# Designing a minibinder against a bacterial type-4 uracil-DNA glycosylase

The target was a type-4 uracil-DNA glycosylase from bacteria.

Target sequence: MRAKDLNRYLGDLGWRRSPIPPESKASPSPIASAGGDSLEGLATNAAGCTLCRLSEKRQTVVFGEGDPKAGVMFIGEGPGAEEDRTGRPFVGQAGMLLDRMIIAMGFERQDVYIANVVKCRPPGNRDPKDDEVAACADYLDRQIDLIKPEIIVALGKPASRRLTGTDKPMGALRGRWSTYRGTPLMPVFHPAYLLRNPKAKREVWEDLKLVMRRLKSTG

Starting binder: SFDEVFEEFQERLRNLAGDVANALAALLSRVMRVIEAGTLAEREETLALARRGIERTRGAPDLRAAYLVHRFLALELEEAIREEARRQ

The two are predicted to dock like this:
């Protein structure tokens, strides 16, 4: 497309802009709930956690972020270097790909909730060990109980294994509905795997289309 | 690449007003070409246009689909620019 054609396109984008209406979704920060445990309170408790050895070398606890009433919750493995430095989940290269996946589904980051099975960075970005996952499990379960997502998307094998209770390869798990405590669960390849294996992006998109169809049917 | 995502966006564009849908389809087609075979300068110019589209559509409920398409296109262009820079 020539620059002249593109300038005409932009000139024709005279869309009326209304003031931003009050956000129907809260900011990325959790909201406190009256009279009970809240995501904010749980995050405060997690910030000082020493329940497993991952606390020894982390810079910060990466609790999770998003809409406290999100219909879709994405659950990955654990923090990497950028996440550890910033305290935010999925903000490195894999996180940028997850952002594109979320947008392709018709959402923004603040419309969903993003978390990991462990909240502290494993040394050298290794997979979390079983005892580390077990020690951290209560935070994730409490997040799910408080958010009450309609659908969980498990990103990669540690999350899929934790939530399905099976140790099958991702090729056998991805794209097949499971449940976690009554909540529909869709295992998909982790975005970090897609960075190394771009052809698998097609398979993840097929899996996410199944999630989108189910969201429409539950309204 | 997310070729099937681009097809999904074309489907979503069919529900917009005709002039808006045509403009976005042209931008989408341009992004696909410049990612595949464009120069760095063409990619940067196209990214600037996608970012202006983001600004013009942000916060308008009737334009949410267009806003998200512009957001996606900007992210695709940013990735293509980063990949080119890594090859330098």
């Amino acid at each position: 497309m020539r620059a002249k054609d593109l300038n005409r396109y932009l000139g024709d984008l005279g869309w009326r802009r209304s003031p931003i209406p009050p956000e129907s979704k809260a900011s990325p920060s959790p909201i406190a709930s009256a009279g009970g445990d809240s995501l904010e309170g749980l995050a405060t408790n997690a910030a000082g956690c020493t329940l497993c050895r991952l606390s020894e070398k982390r810079q910060t606890v990466v609790f999770g972020e998003g809409d406290p009433k999100a219909g879709v919750m994405f659950i990955g493995e654990g923090p990497g270097a950028e996440e550890d430095r910033t305290g935010r989940p999925f903000v490195g290269q894999a996180g940028m790909l997850l952002d594109r996946m979320i947008i392709a589904m018709g959402f923004e980051r603040q419309d969903v909730y993003i978390a990991n099975v462990v909240k502290c960075r494993p040394p050298g970005n290794r997979d979390p060990k079983d005892d580390e996952v077990a020690a951290c499990a209560d935070y994730l379960d409490r997040q799910i109980d408080l958010i009450k997502p309609e659908i969980i998307v498990a990103l990669g094998k540690p999350a899929s294994r934790r939530l399905t209770g099976t140790d099958k390869p991702m090729g056998a798990l991805r794209g097949r509905w499971s449940t976690y405590r009554g909540t529909p669960l869709m295992p998909v390849f982790h975005p970090a795997y897609l960075l190394r294996n771009p052809k698998a992006k097609r398979e993840v998109w097929e899996d996410l289309k199944l999630v989108m169809r189910r969201l429409k049917s539950t309204g | 690449s997310f070729d099937e995502v681009f097809e999904e966006f074309q489907e979503r564009l069919r529900n917009l007003a005709g002039d808006v849908a045509n403009a976005l389809a042209a931008l989408l087609s341009r992004v696909m070409r410049v990612i595949e075979a464009g120069t760095l300068a063409e990619r940067e110019e196209t990214l600037a246009l996608a970012r202006r589209g983001i600004e013009r559509t942000r916060g308008a409920p009737d334009l949410r689909a267009a806003y998200l398409v512009h957001r996606f296109l900007a992210l695709e262009l940013e990735e293509a620019i980063r990949e080119e820079a890594r090859r330098q």

All structures and binding effects were predictions from modelled interfaces, not measurements.

## 1. V5W + A66W

Binder Val5, in helix 1, rested against target Ala104 and Trp205, while Ala66, in binder helix 4, had no stable contact. Relative to the starting design, the variant was predicted to bind worse. It could not be placed reliably on the target. Tryptophan may have been too bulky for position 5, although neither substitution was tested alone.

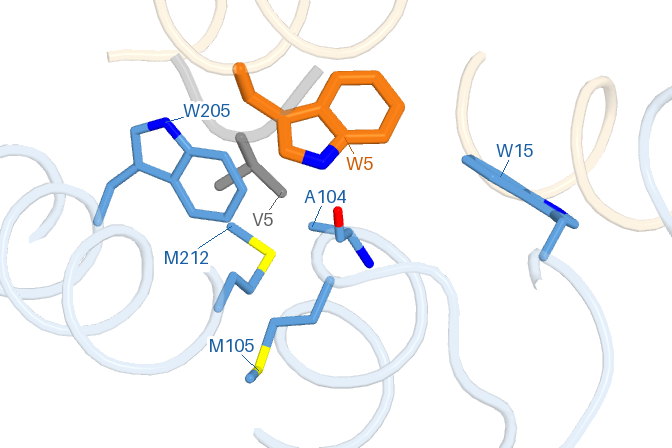
V5W, with the old side chain in gray, the new one in orange, and target residues including Ala104 and Trp205 in blue. These views use one predicted model apiece and draw its polar contacts as dashes; the text counts only contacts that most of the models share.

## 2. L49M + R56D

Neither Leu49 nor Arg56, both in binder helix 3, consistently touched the target. The takeaway was that predicted binding held steady, and the starting design was retained. The binder adopted a different pose, but neither new residue engaged the target.

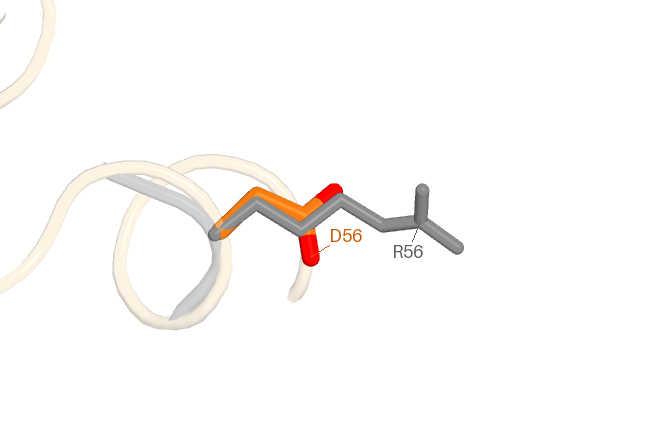
R56D, with the old binder laid onto the new pose and no target residue close enough to draw.

## 3. N15Q

Asn15 sat in a binder loop without a lasting target contact. Against the target, N15Q was predicted to perform worse than the starting design. No dependable pose emerged, and the contacts did not explain why one extra methylene mattered.

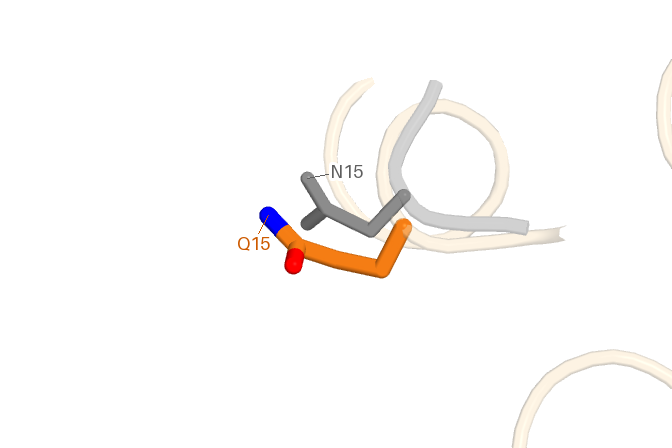
N15Q laid onto the earlier design's pose, with no target residue in drawing range.

## 4. F2W + M32E

Binder Phe2, in the N-terminal loop, and Met32, in helix 2, both lacked stable target contacts. As a result of these substitutions, much predicted affinity was gained, and the variant became the best design so far.

Trp2 lay against target Leu97 and Lys201, while binder Glu32 found no regular partner. The pose shifted, and binder Glu79 gained a salt bridge to target Arg100. The larger indole plausibly reached nonpolar surface that phenylalanine had missed, but its contribution was not separated from that of M32E.

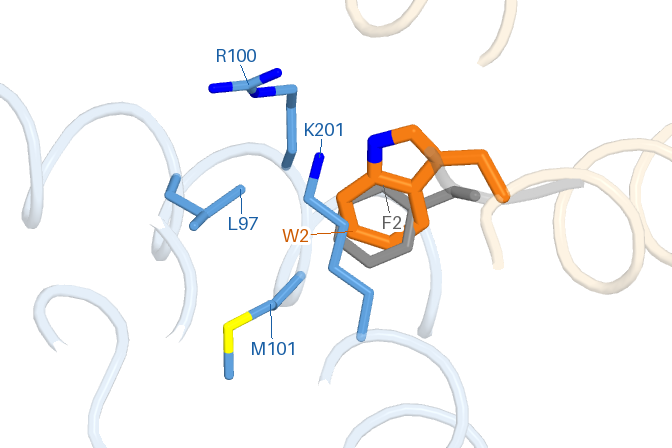
F2W beside target Leu97, Arg100, Met101 and Lys201.

## 5. V5W + R12L

Binder Val5 touched target Ala104 and Trp205, and the binder's loop residue Arg12 hydrogen-bonded to the backbone of that same alanine. On this prediction, the pair made binding far weaker than in the best design so far. The complex could not be modelled with confidence. Leucine cannot supply arginine's side-chain hydrogen bond, and tryptophan may again have crowded position 5.

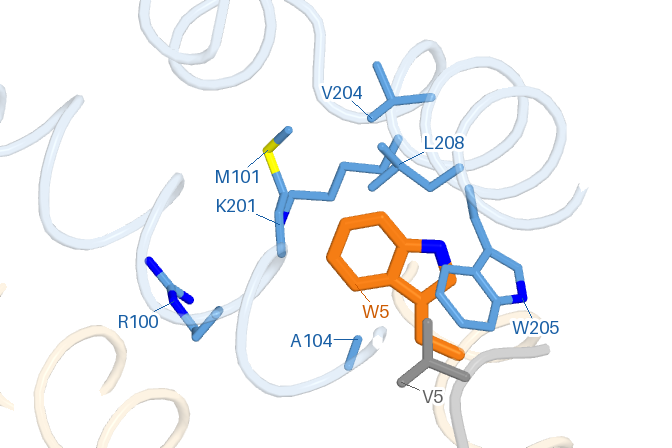
V5W laid onto the earlier design's pose, near target Ala104, Lys201 and Trp205.

## 6. R58V

Arg58 lay in a binder loop with no persistent target contact. With R58V, the best design so far was about matched as a predicted binder, and the substitution was not kept. Val58 was likewise unengaged, which may explain the tolerance, although a shift in pose brought binder Tyr67 against target Glu108.

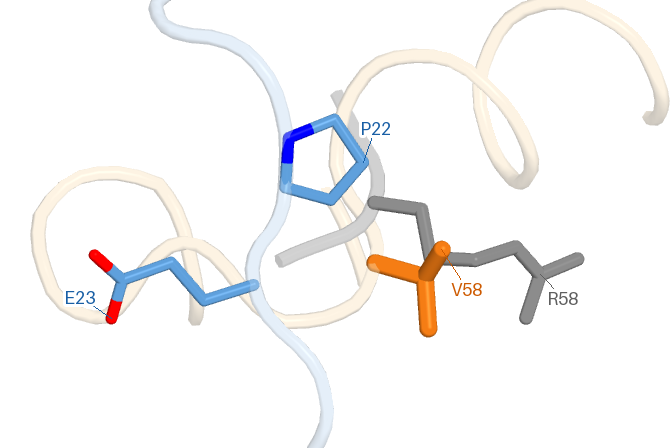
R58V with target Pro22 and Glu23.

## 7. E8F + E76D

Binder Glu8, in helix 1, leaned on target Trp205. Binder Glu76, in helix 4, both lay against target Arg100 and formed a salt bridge with it. Relative to the best design so far, the variant was predicted to bind far worse.

In a shifted pose, Phe8 met target Met212 instead of Trp205, and the shorter Asp76 kept the salt bridge but lost the packing. Either lost contact could have been costly.

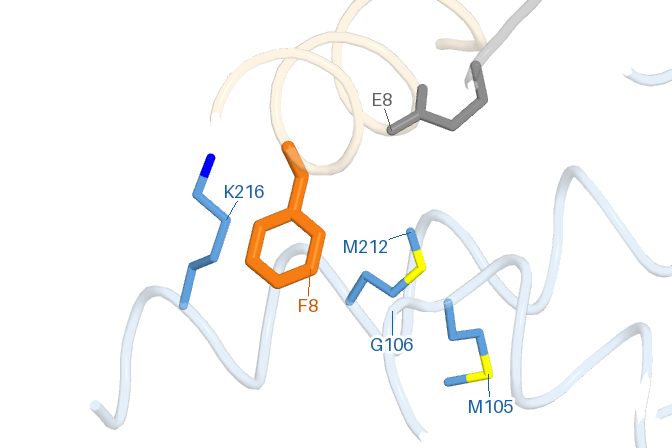
E8F near target Met105, Met212 and Lys216, with the old binder laid onto the new pose.

## 8. R12Q + D62P

Of these two binder loop residues, Arg12 bonded to the backbone of target Ala104, and Asp62 had no regular partner. The takeaway was that modelled binding deteriorated sharply from the best design so far. The pose changed, and neither replacement held onto the target. Glutamine may have been too short to keep the hydrogen bond, or proline may have distorted its loop.

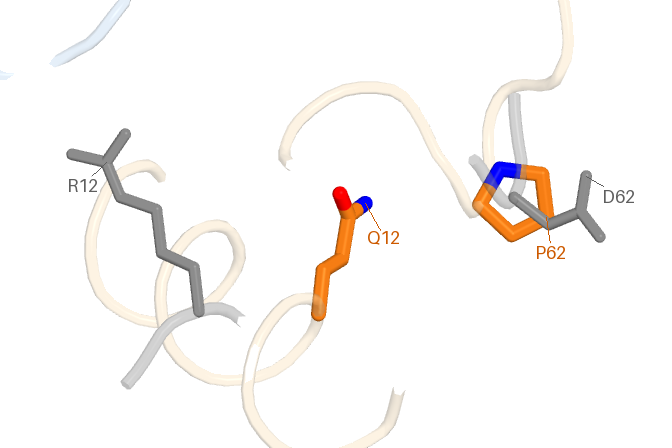
R12Q + D62P, with the old binder laid onto the new pose and no target residue near enough to show.

## 9. V31Y

Val31, in binder helix 2, made no sustained contact. Against the target, V31Y was predicted to perform better than the best design so far, and it was carried forward. Tyr31 made no sustained contact either, but the pose shifted and binder Gln10 settled against target Leu6. The benefit may therefore have been indirect.

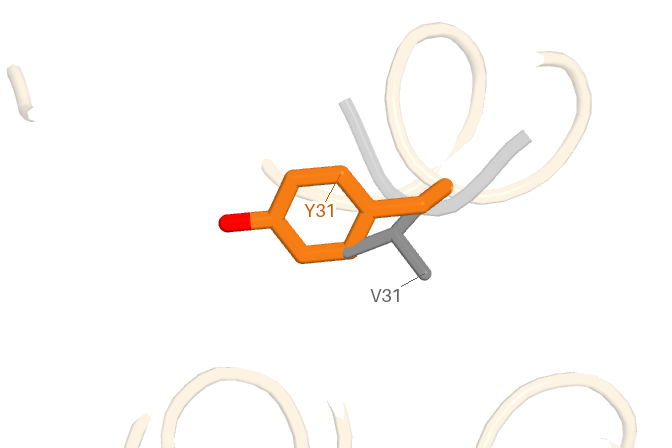
V31Y, with the old binder laid onto the new pose and no target residue in drawing range.

## 10. W2V + R12F

Binder Trp2 rested on target Leu97 and Lys201, and binder Arg12 bonded to the backbone of target Ala104. As a result of the pair, much computed affinity was lost relative to the best design so far. No reliable pose was found. Removing the indole's broad surface, the arginine's hydrogen bond, or both was the likely cause.

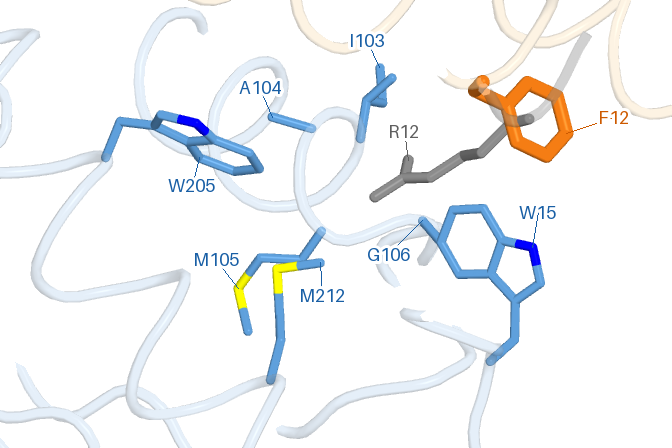
R12F laid onto the earlier design's pose, near target Trp15, Ala104 and Trp205.

## 11. E32D + Y67R

Binder Glu32 only grazed target Arg2 and Ala3, while Tyr67, in binder helix 4, lay against target Glu108. On this prediction, the pair made binding weaker than in the best design so far.

Asp32 touched target Ala3 and Lys4 and hydrogen-bonded to the lysine's backbone, and binder Arg67 formed a salt bridge with target Glu108. These seemingly favorable contacts did not account for the decline.

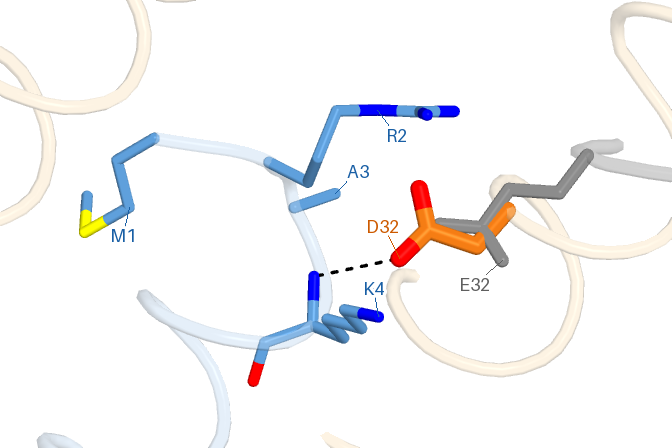
E32D beside target Met1, Arg2, Ala3 and Lys4.

## 12. L68F + R86S

In binder helix 4, Leu68 sat against target Ile103, Gly106 and Glu108, whereas binder Arg86 had no stable contact. With these substitutions made, the best design so far remained the better predicted binder.

Phe68 kept leucine's partners and added target Phe107. As the pose shifted, binder Glu4 formed a salt bridge with target Arg202 and binder Phe72 reached target Ala104, but binder Arg64 lost its salt bridge to target Glu108. The larger ring may have pushed the helix out of a better fit, though R86S could also have contributed.

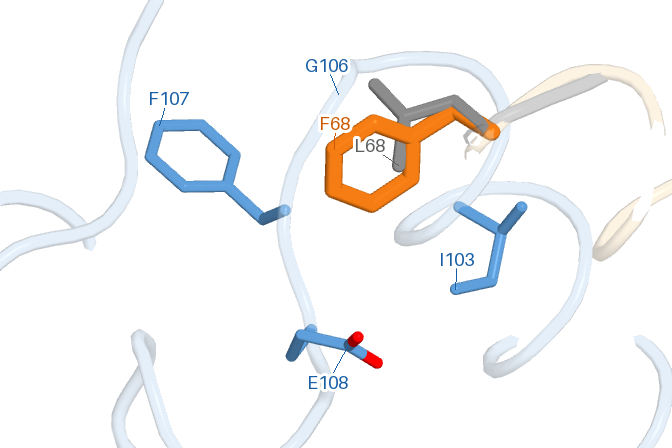
L68F near target Ile103, Gly106, Phe107 and Glu108, with the old binder laid onto the new pose.

## 13. S1E + F72S

The binder's N-terminal Ser1 brushed target Arg202, and Phe72, in binder helix 4, pressed against target Arg100 and Ile103. Relative to the best design so far, the variant's computed binding was far worse. Its placement on the target was uncertain. Exchanging an aromatic ring for small, polar serine plausibly removed important packing, but that substitution was not tested alone.

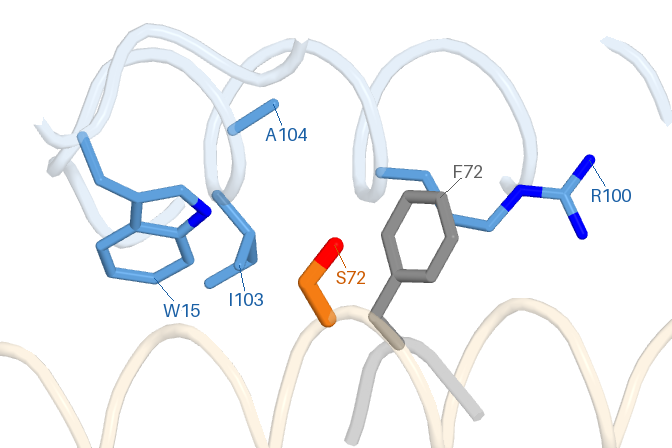
F72S with target Trp15, Arg100, Ile103 and Ala104.

## 14. Q10R + A37S

Gln10, in binder helix 1, touched target Leu6, and the binder's loop residue Ala37 had no lasting contact. The takeaway was that predicted binding improved greatly, making this the best design so far. The pose shifted, yet neither Arg10 nor Ser37 consistently met the target. The contacts left the gain unexplained, and neither substitution could be credited alone.

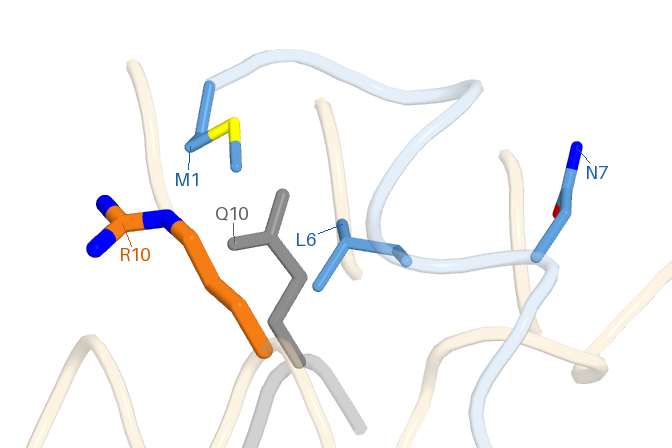
Q10R with target Met1, Leu6 and Asn7.

## 15. E4Y + D62L

Glu4, in binder helix 1, sat near the like charge of target Glu206, while binder Asp62 remained unengaged. Against the target, the variant was predicted to perform far worse than the best design so far.

Tyr4 lay against target Arg202 and Trp205 and hydrogen-bonded to both, using its own backbone for the tryptophan. Binder Leu62 found no partner. In the shifted pose, target Glu108 gained packing and a hydrogen bond from binder Tyr67 but lost contact with binder Leu68. That rearrangement, or a nonpolar residue in the loop, may have outweighed any relief of charge repulsion.

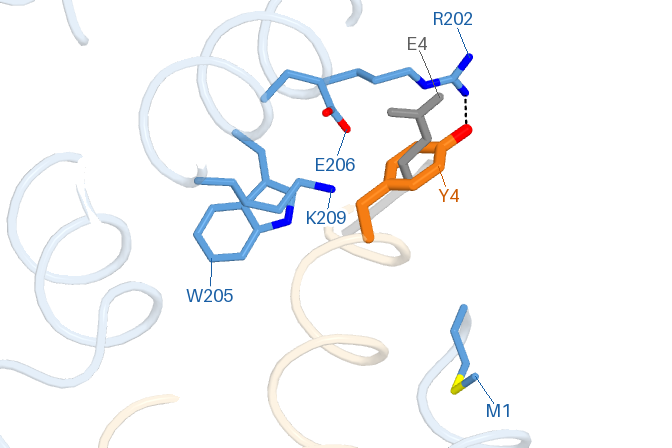
E4Y beside target Arg202, Trp205, Glu206 and Lys209.

## 16. R14D + R71D

The binder's loop residue Arg14 had no persistent contact. Arg71, in binder helix 4, leaned on target Ile103 and formed a salt bridge with target Glu108. As a result of the two charge reversals, much predicted affinity was lost compared with the best design so far. No trustworthy pose emerged. Aspartate at position 71 would be expected to repel target Glu108, although R14D may also have mattered.

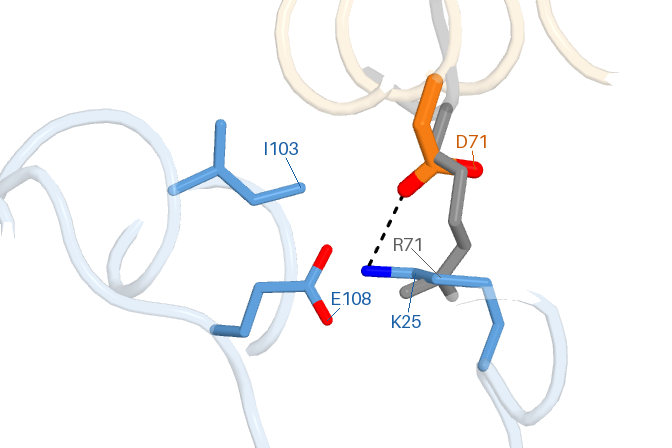
R71D with target Lys25, Ile103 and Glu108.

## 17. R14F

Binder Arg14, which lacked a stable target partner, was replaced on its own. On this prediction, R14F made binding far weaker than in the best design so far. Phe14 had no stable partner either. The pose shifted, binder Tyr67 gained a hydrogen bond to target Glu108, and binder Glu79 stopped packing against target Arg100. Arg14 may have helped through its charge or by shaping the loop, but direct contacts did not explain so large a loss.

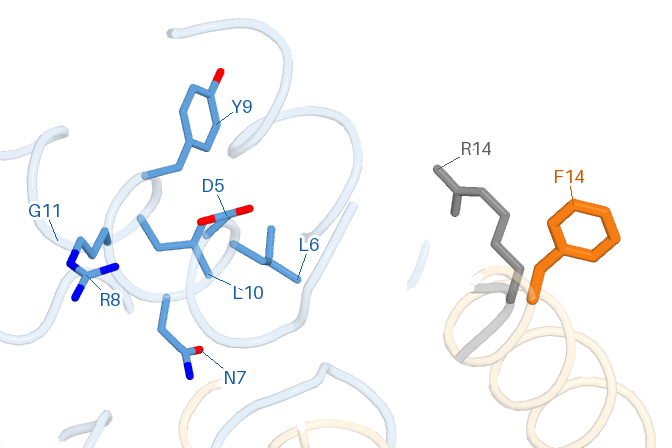
R14F beside the target segment from Asp5 to Gly11.

## The best design and what the target favored

The best design overall was variant 14, which carried F2W + M32E, V31Y and Q10R + A37S. It was predicted to bind far better than the start, and its interface was modelled with confidence.

Final binder: SWDEVFEEFRERLRNLAGDVANALAALLSRYERVIESGTLAEREETLALARRGIERTRGAPDLRAAYLVHRFLALELEEAIREEARRQ

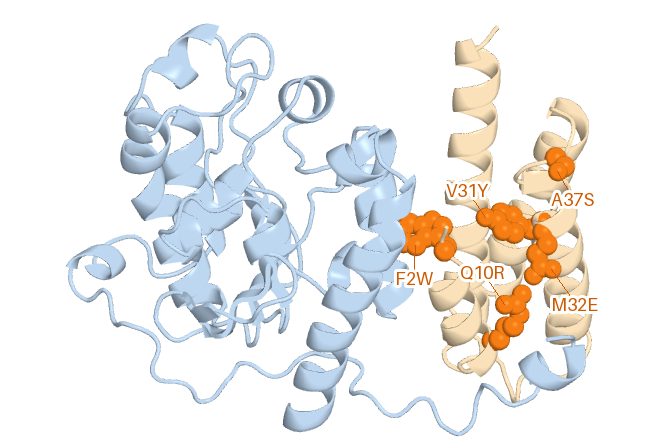
The final complex, with the target in pale blue, the binder in pale orange and side chains that differ from the start as orange spheres.

Near the binder's N-terminus, the predictions favored a large aromatic at position 2 against target Leu97 and Lys201, and a compact nonpolar residue at position 5 against target Ala104 and Trp205. Binder Glu8 also lay against that tryptophan and binder Phe9 against that alanine, whose backbone accepted a hydrogen bond from binder Arg12.

Along helix 4, they favored nonpolar packing bordered by complementary charges. Binder Leu68, Phe72 and Leu75 covered the target surface around Met96, Arg100, Ile103 and Gly106. Basic binder residues Arg64 and Arg71 paired with target Asp111 and Glu108, respectively, and the long acidic side chains of binder Glu76 and Glu79 paired with target Arg100.

The predictions argued against added bulk at binder positions 5, 8 and 68, shorter side chains at 2, 72 and 76, and replacing the arginines at 12, 14 and 71. Of these, only position 14 was tested alone, so the other warnings remained tentative. Extra contacts did not reliably improve predicted binding, and residues without stable target contacts, such as binder Arg14, Asn15 and Tyr31, still mattered.